# Mutating a minibinder against the DnaA C-terminal domain

The target was a bacterial chromosomal replication initiator DnaA C-terminal domain-containing protein.

Target sequence: MQAAGYDIDKVVEKVAAVLNIKPSEVWAPGKQRRRVQARSLLCYWAARELEISMAELSRKLKISPSAVTLSVWRGEKIALDDGHKLI

Starting binder sequence: SELSEEEQAEIADRFADRILRLYAEEGGNPDKLEEILFEEYDEFEDEHGNTPEVFIKALKKVLKRTGKDSKALKKLIKQLEKDFKKVKKEEKKQ

A model of the two together, with the target as the first chain:
Amino acid sequence: MQAAGYDIDKVVEKVAAVLNIKPSEVWAPGKQRRRVQARSLLCYWAARELEISMAELSRKLKISPSAVTLSVWRGEKIALDDGHKLI
Amino acid sequence: SELSEEEQAEIADRFADRILRLYAEEGGNPDKLEEILFEEYDEFEDEHGNTPEVFIKALKKVLKRTGKDSKALKKLIKQLEKDFKKVKKEEKKQ
């Protein structure tokens, strides 16, 4: 019923581990490939697994809601192609 | 703020032409099309701001010109239209 203790901080740590980067880089702005991948996985799992709204993600990441929407889609593709699952 | 229908079409054509040019440079490899689209969205937003309806028009033009069997691109367009409408409704309530 309740998610297995997952909150956004745990999602950030999972993203960092999957991409072999520091957790702080998951939050970092910019269009560097690894940062875009990290942000996209974060958006995907936060939106779909934690049900965090696009508006809240937009505020947390300081990107437009449309950019969040595309990041969710991009993150879904990354997760499926590479076989990553949050749990 | 508000773009005329003609301005939207011109922007969508330019963006679609750019994507198709990049796609041709990748040898028309369908696996590269989505990667190109995702990278070019960042350039689109830098140039034109948060105008998701124009981005969707551009994607539809790309789909038409790259072939009818791009199920992944069709699914992406459908999902983006749904999500963009949902976000836009939430913004109006705020």

All structures and outcomes described here were predicted by computation, and none was checked by experiment.

Round 1. F38E left predicted affinity about the same. In the starting design, F38 of the binder's second helix lay against target W73 and R74 and made a backbone hydrogen bond to R74. Glutamate replaced its aromatic ring with a negative charge, which might suit a neighboring arginine but offers little surface to a tryptophan. The variant could not be placed on the target with confidence, so the result was weak evidence that the ring was dispensable. The starting design was retained.

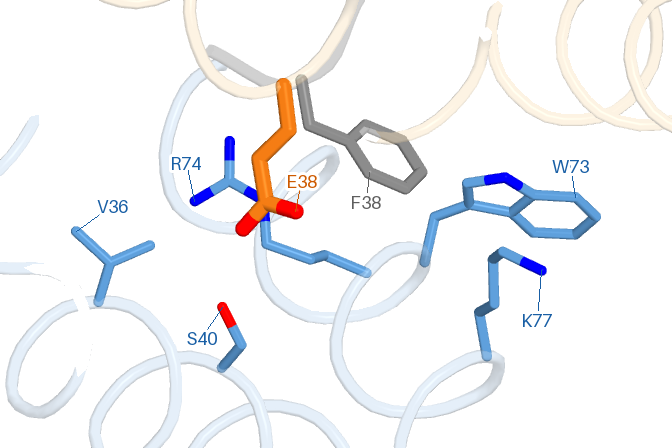
F38E near target W73 and R74, with the variant laid onto the earlier pose, the old side chain in gray, the new one in orange and target residues in blue. Only one of the repeated predictions is pictured each time, with dashes for its possible hydrogen bonds; the text counts only contacts that most of the models share.

Round 2. E43K/D46E/L80R was predicted to be harmful and was dropped. On the binder's second helix, D46 had formed a salt bridge with target K31, which E43 also grazed. L80, on the fourth helix, had rested against target L70. The mutations put a positive charge near a lysine, lengthened that lysine's acidic partner and made a nonpolar contact residue charged. Any of these could have been costly, and the variant had no reliable pose to help distinguish them.

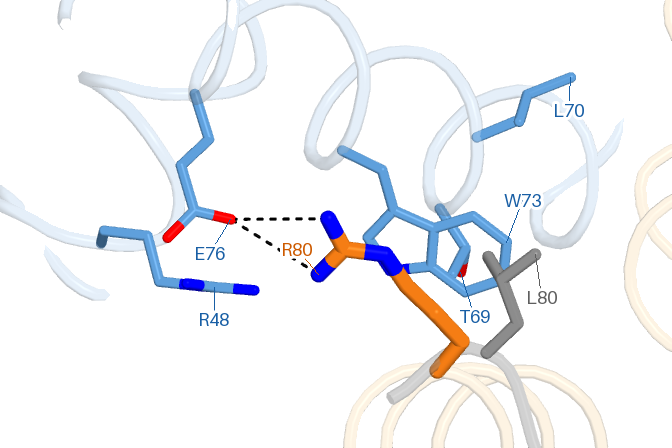
L80R, with target T69, L70 and W73 among the surrounding residues.

Round 3. E45K lowered predicted affinity. E45, on the binder's second helix, had accepted a hydrogen bond from S64 in a target loop. A lysine side chain cannot accept that bond, and it added positive charge against an already basic site. These were plausible causes, although the variant's pose was too uncertain to confirm either. The starting design remained the best design so far.

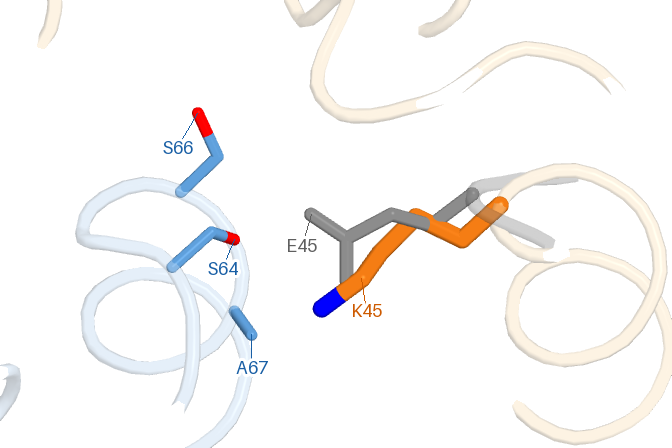
E45K beside target S64, S66 and A67, with the variant laid onto the earlier pose.

Round 4. K75H/V87I made no appreciable difference to predicted affinity. Both positions lay on the binder's fourth helix, where neither lysine nor histidine at 75 touched the target consistently. V87 had met target M54 and P65, whereas the slightly larger isoleucine met only P65. This end of the site appeared to accept either branched nonpolar residue. The pair was not kept.

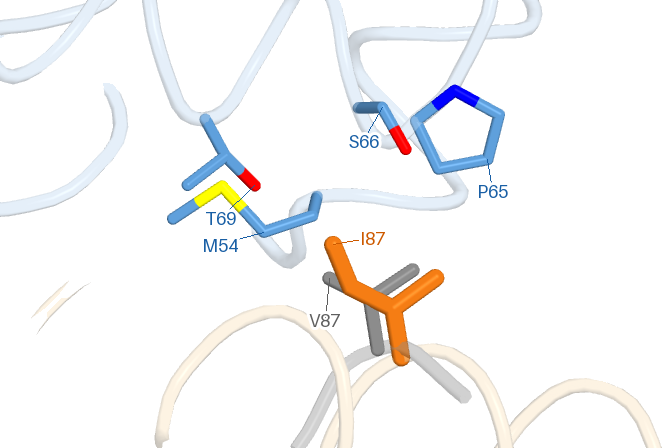
V87I beside target M54 and P65.

Round 5. E43D/E45S/F84I was predicted to be harmless but brought no gain. Binder D43 formed a salt bridge with target K31, while the short S45 lost the hydrogen bond to target S64. On the fourth helix, F84 had lain against target S66 and T69, but I84 only brushed P65 and S66. The binder also shifted, bringing its L37 against target W73 and exchanging L80 for L76 as a partner of target L70. Gains and losses may have canceled, and the variant was set aside.

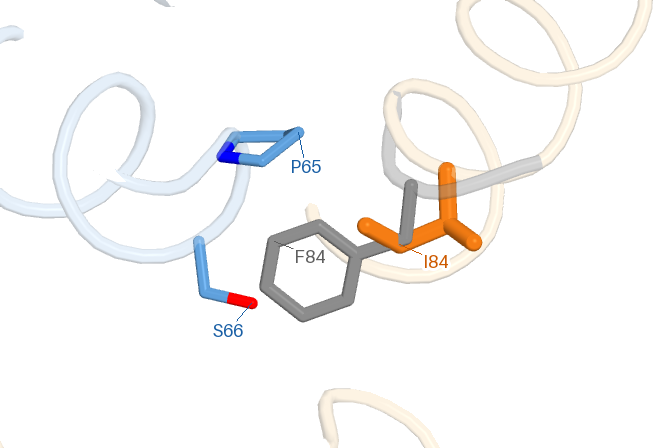
F84I near target P65 and S66, with the old binder laid onto the new pose.

Round 6. With Y41L/L76A, predicted affinity stayed roughly level. Leucine at 41, on the binder's second helix, covered target S66, A67 and L70 as tyrosine had, and alanine at 76 still reached target W73. Binder F55 lost touch with target L70, and binder Q79 with W73. The smaller side chains seemed to preserve enough nonpolar contact, but they were not adopted.

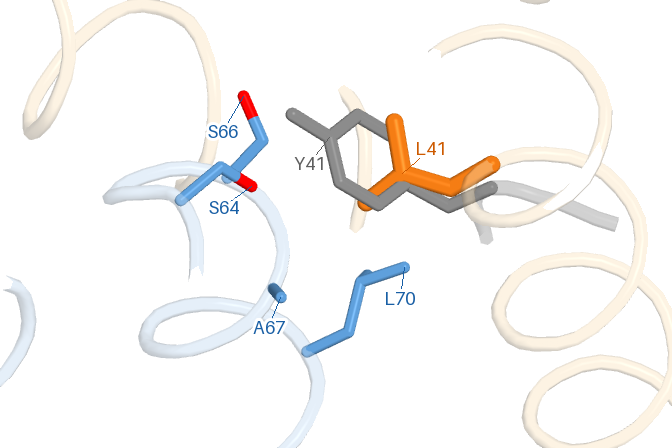
Y41L against target S66, A67 and L70, with the old binder laid onto the new pose.

Round 7. E39L raised predicted affinity and gave a new best design so far. Position 39, on the binder's second helix, made only glancing contact with target R74 before and after, so its own contacts did not explain the gain. Elsewhere, binder F38 left target W73 and gained V36, binder L76 reached target L70, and binder D83 reached target M54. Binder Q79 and L80 lost their contacts with W73 and L70, respectively. The leucine may have acted indirectly, by changing how the helices settled on the target.

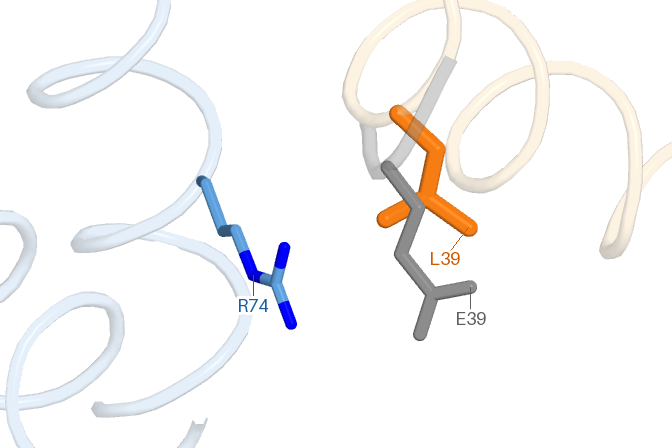
E39L beside target R74.

Round 8. E35D/Y41H was predicted to be helpful, and both mutations were carried forward. Binder E35 had made no lasting contact, but the shorter aspartate formed a salt bridge with target R74. H41 kept the tyrosine's contacts with target S66, A67 and L70 and added a hydrogen bond to S66, as befits a polar ring on a partly polar patch. Binder E45 also bonded to S66, while binder N50 lost its bond to that serine. The gain could not be assigned to either mutation alone.

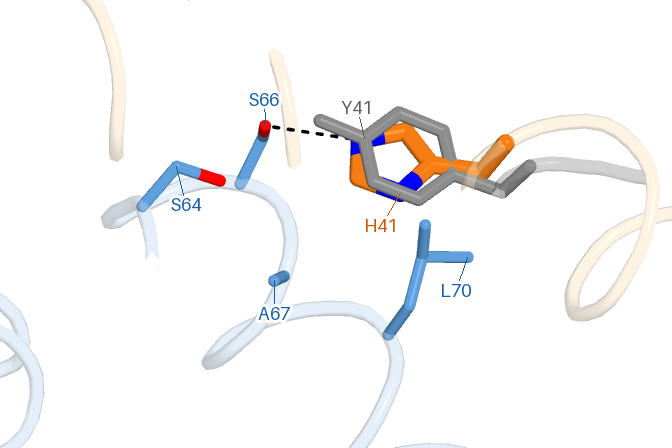
Y41H against target S66, A67 and L70.

Round 9. H41F/L80M had little effect on predicted affinity and was not kept. Binder F41 covered the same target residues as histidine but could not hydrogen-bond to S66, and the bond from binder E45 to S66 also disappeared. M80 lay against target S66 and T69, as leucine had. New interactions, including a salt bridge from binder K75 to target E76, may have compensated, or the lost bonds may have mattered little.

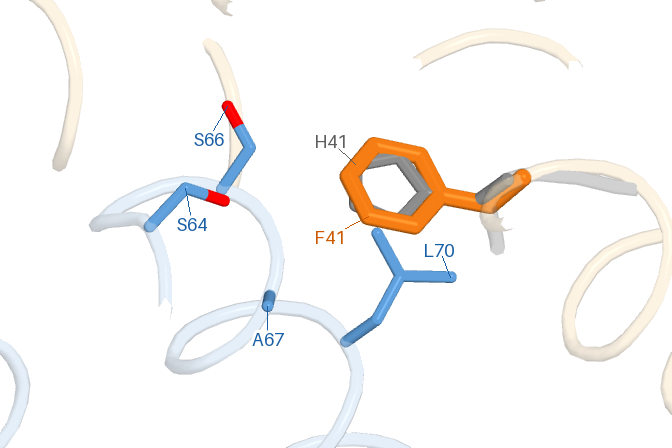
H41F against target S66, A67 and L70.

Round 10. Predicted affinity was essentially unchanged by E34L/L37I/N50D. On the binder's second helix, L34 kept the glutamate's contact with target W73 but not with K77, and I37 gave up W73 for a faint contact with target L70. The binder's loop residue 50 stayed at the margin, near target S64 and P65. Leucine suited the tryptophan ring chemically, but this combination showed no net benefit and was left behind.

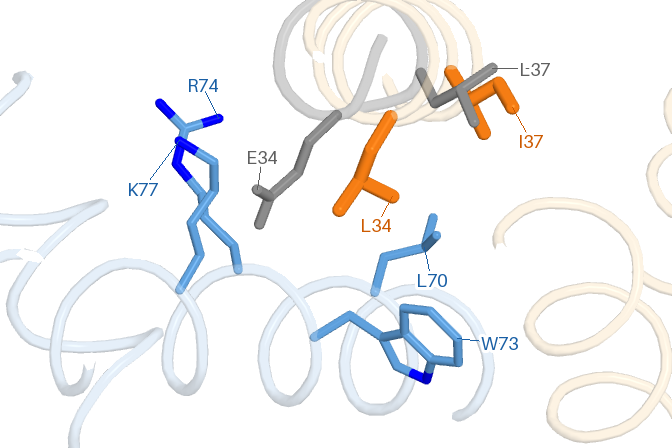
E34L and L37I near target L70, W73 and K77.

Round 11. D31Q/D35K/D42Q gave higher predicted affinity and became the best design so far. All three mutations removed acids from the binder's second helix. Q31 gained a hydrogen bond to target K77, whereas Q42 lost the aspartate's salt bridge with target K31 and only skimmed K31 and V36. K35 replaced the salt bridge to target R74 with side-chain packing, despite the like charges. Binder H41 and E45 also lost their bonds to target S66. The contacts explained the gain poorly, although the lysine's long hydrocarbon stem may have contributed useful surface.

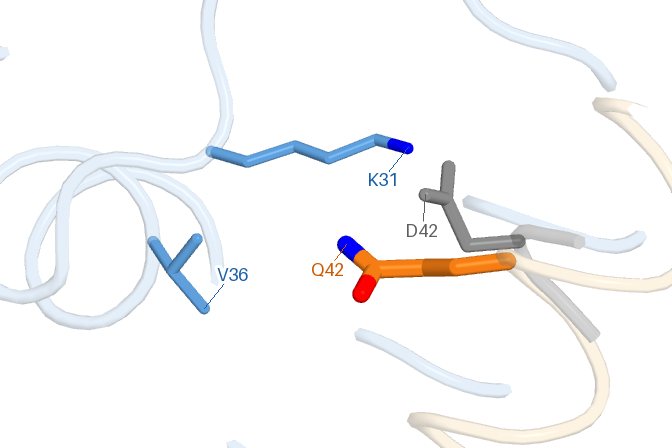
D42Q beside target K31 and V36.

Round 12. F38I/P52Q/L80M was predicted to be very harmful and was rejected. Binder F38 had spanned target V36, L70, S71 and R74; isoleucine no longer reached R74, and binder K35 lost that contact too. Q52, on the binder's third helix, gained hydrogen bonds to target S66, and M80 kept the leucine's contacts. Since L80M had been tolerated in round 9, suspicion fell on the other mutations. Losing the ring may have loosened the fit, but the uncertain, neutral result for F38E left the proline's replacement a serious alternative.

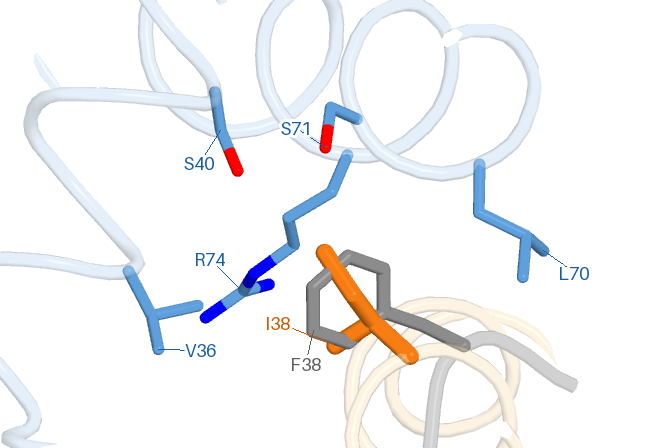
F38I among target V36, L70, S71 and R74.

Round 13. Predicted affinity fell sharply with K35D/Q42L, which was discarded. Binder D35 formed salt bridges with target R74 and K77, and L42 remained as loosely engaged with target K31 and V36 as glutamine had been. Hydrogen bonds to target S66 returned, but binder Q31 lost its bond to K77, F38 lost target S71, and A72 lost target W73. The new salt bridges may not have repaid the lost packing. Aspartate at 35 had been part of a helpful pair in round 8, however, so its effect may have depended on its neighbors.

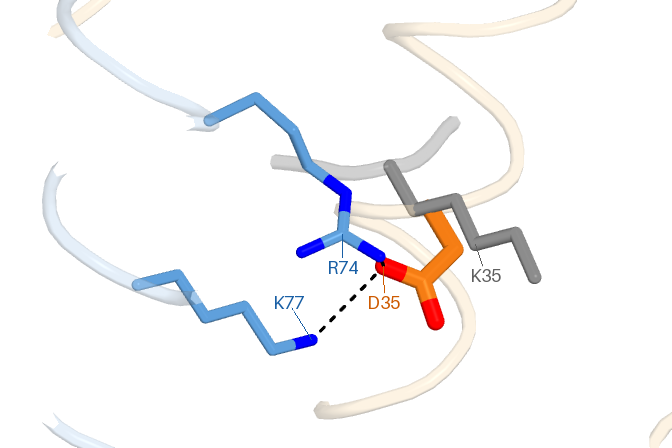
K35D beside target R74 and K77.

Round 14. H41F/D46W/A72F gave much lower predicted affinity and was not retained. Binder F41 preserved the histidine's contacts, and F72, on the fourth helix, touched target W73 as alanine had. W46 lost the salt bridge to target K31 and found no stable partner, although binder E43 took up a bridge to that lysine. Binder Q31 lost its bond to target K77, and E34 lost contact with W73. With H41F tolerated earlier, the likelier causes were the missing acid at 46 or the bulky ring at 72.

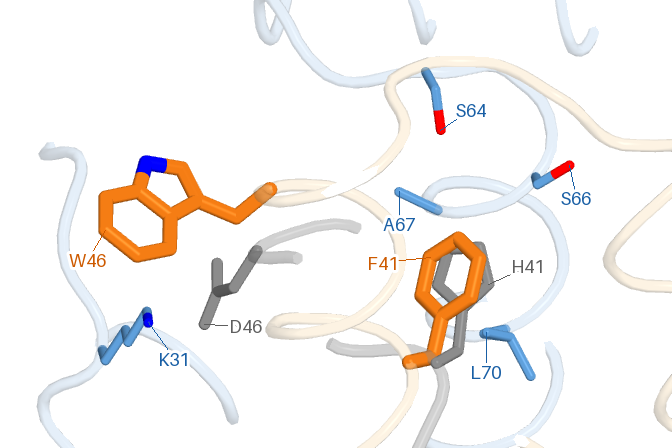
H41F and D46W, with target K31, S66, A67 and L70.

Round 15. E34L/L37I/A72M was predicted to be helpful, and all three mutations were kept. Binder L34 retained contact with target W73 while giving up R74 and K77, including a salt bridge to R74. I37 again left W73 and lightly touched target L70. M72 met W73 with a longer, flexible, sulfur-containing side chain of a kind that often fits well against aromatic rings. The first two mutations had brought no gain in round 10, which pointed toward methionine, but that round had included N50D and used a different parent.

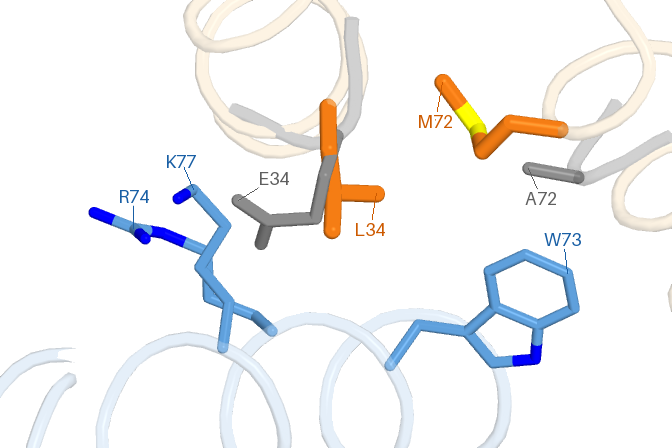
E34L and A72M near target W73, R74 and K77.

Round 16. Q31D/Q42M increased predicted affinity and was adopted. Binder position 31 returned to its original aspartate and, like the glutamine just before it, scarcely reached target K77. M42 turned a marginal contact into packing against target K31 and V36. Its long, unbranched side chain probably reached the valine and the lysine's hydrocarbon stem better than glutamine or the leucine of round 13, although its effect was not isolated.

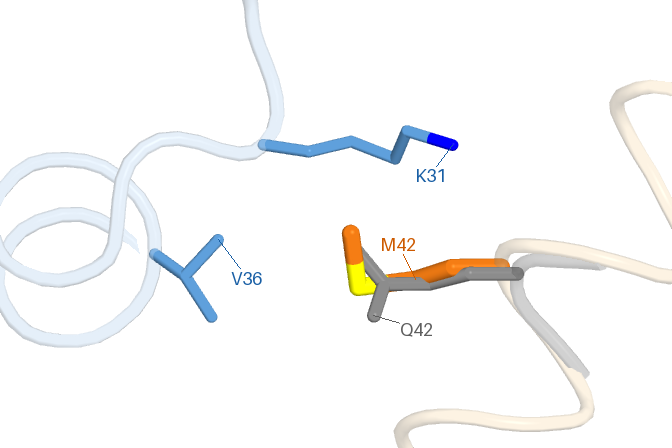
Q42M against target K31 and V36.

The design from round 16 was the best overall, with a confidently modelled interface and much higher predicted affinity than the start. It carried E34L/E35K/L37I/E39L/Y41H/D42M/A72M.

Final binder sequence: SELSEEEQAEIADRFADRILRLYAEEGGNPDKLLKIIFLEHMEFEDEHGNTPEVFIKALKKVLKRTGKDSKMLKKLIKQLEKDFKKVKKEEKKQ

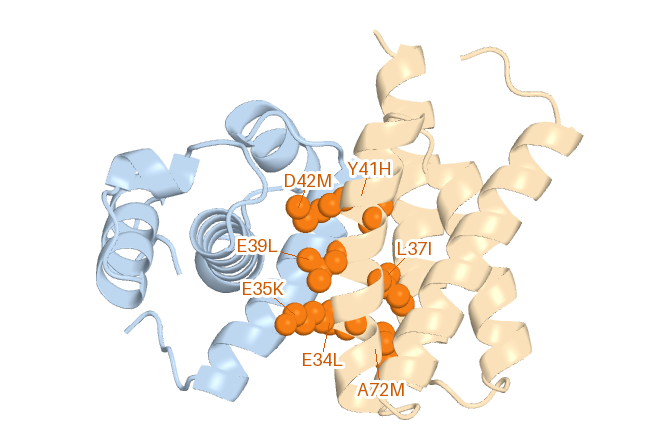
The final complex, with the target in pale blue, the binder in pale orange and side chains that differ from the start as orange spheres.

The predictions favored a binder whose second and fourth helices covered the target's exposed nonpolar groups. Aliphatic side chains at binder positions 34, 72 and 76 met target W73, while phenylalanine at 38 spanned target V36, L70, S71 and R74. Binder position 41 accepted several side chains over target S66, A67 and L70, with histidine retained. Long side chains at binder 35 and 42 lay along target R74 and K31, and leucine at 39 helped with little direct contact. Binder L80, D83 and V87 extended the interface across target S66, T69, M54 and P65, with the aspartate hydrogen-bonding to T69.

At the polar edge, the predictions favored keeping acids at binder 43 and 46 for target K31, and glutamate at 45 near target S64. Lysine at 45 was the clearest thing to avoid. Variants that combined other mutations with arginine at 80, tryptophan at 46 and phenylalanine at 72, or isoleucine at 38 and glutamine at 52 also fared badly, although individual blame remained uncertain. Added salt bridges and hydrogen bonds did not reliably raise predicted affinity, particularly when nearby packing was lost.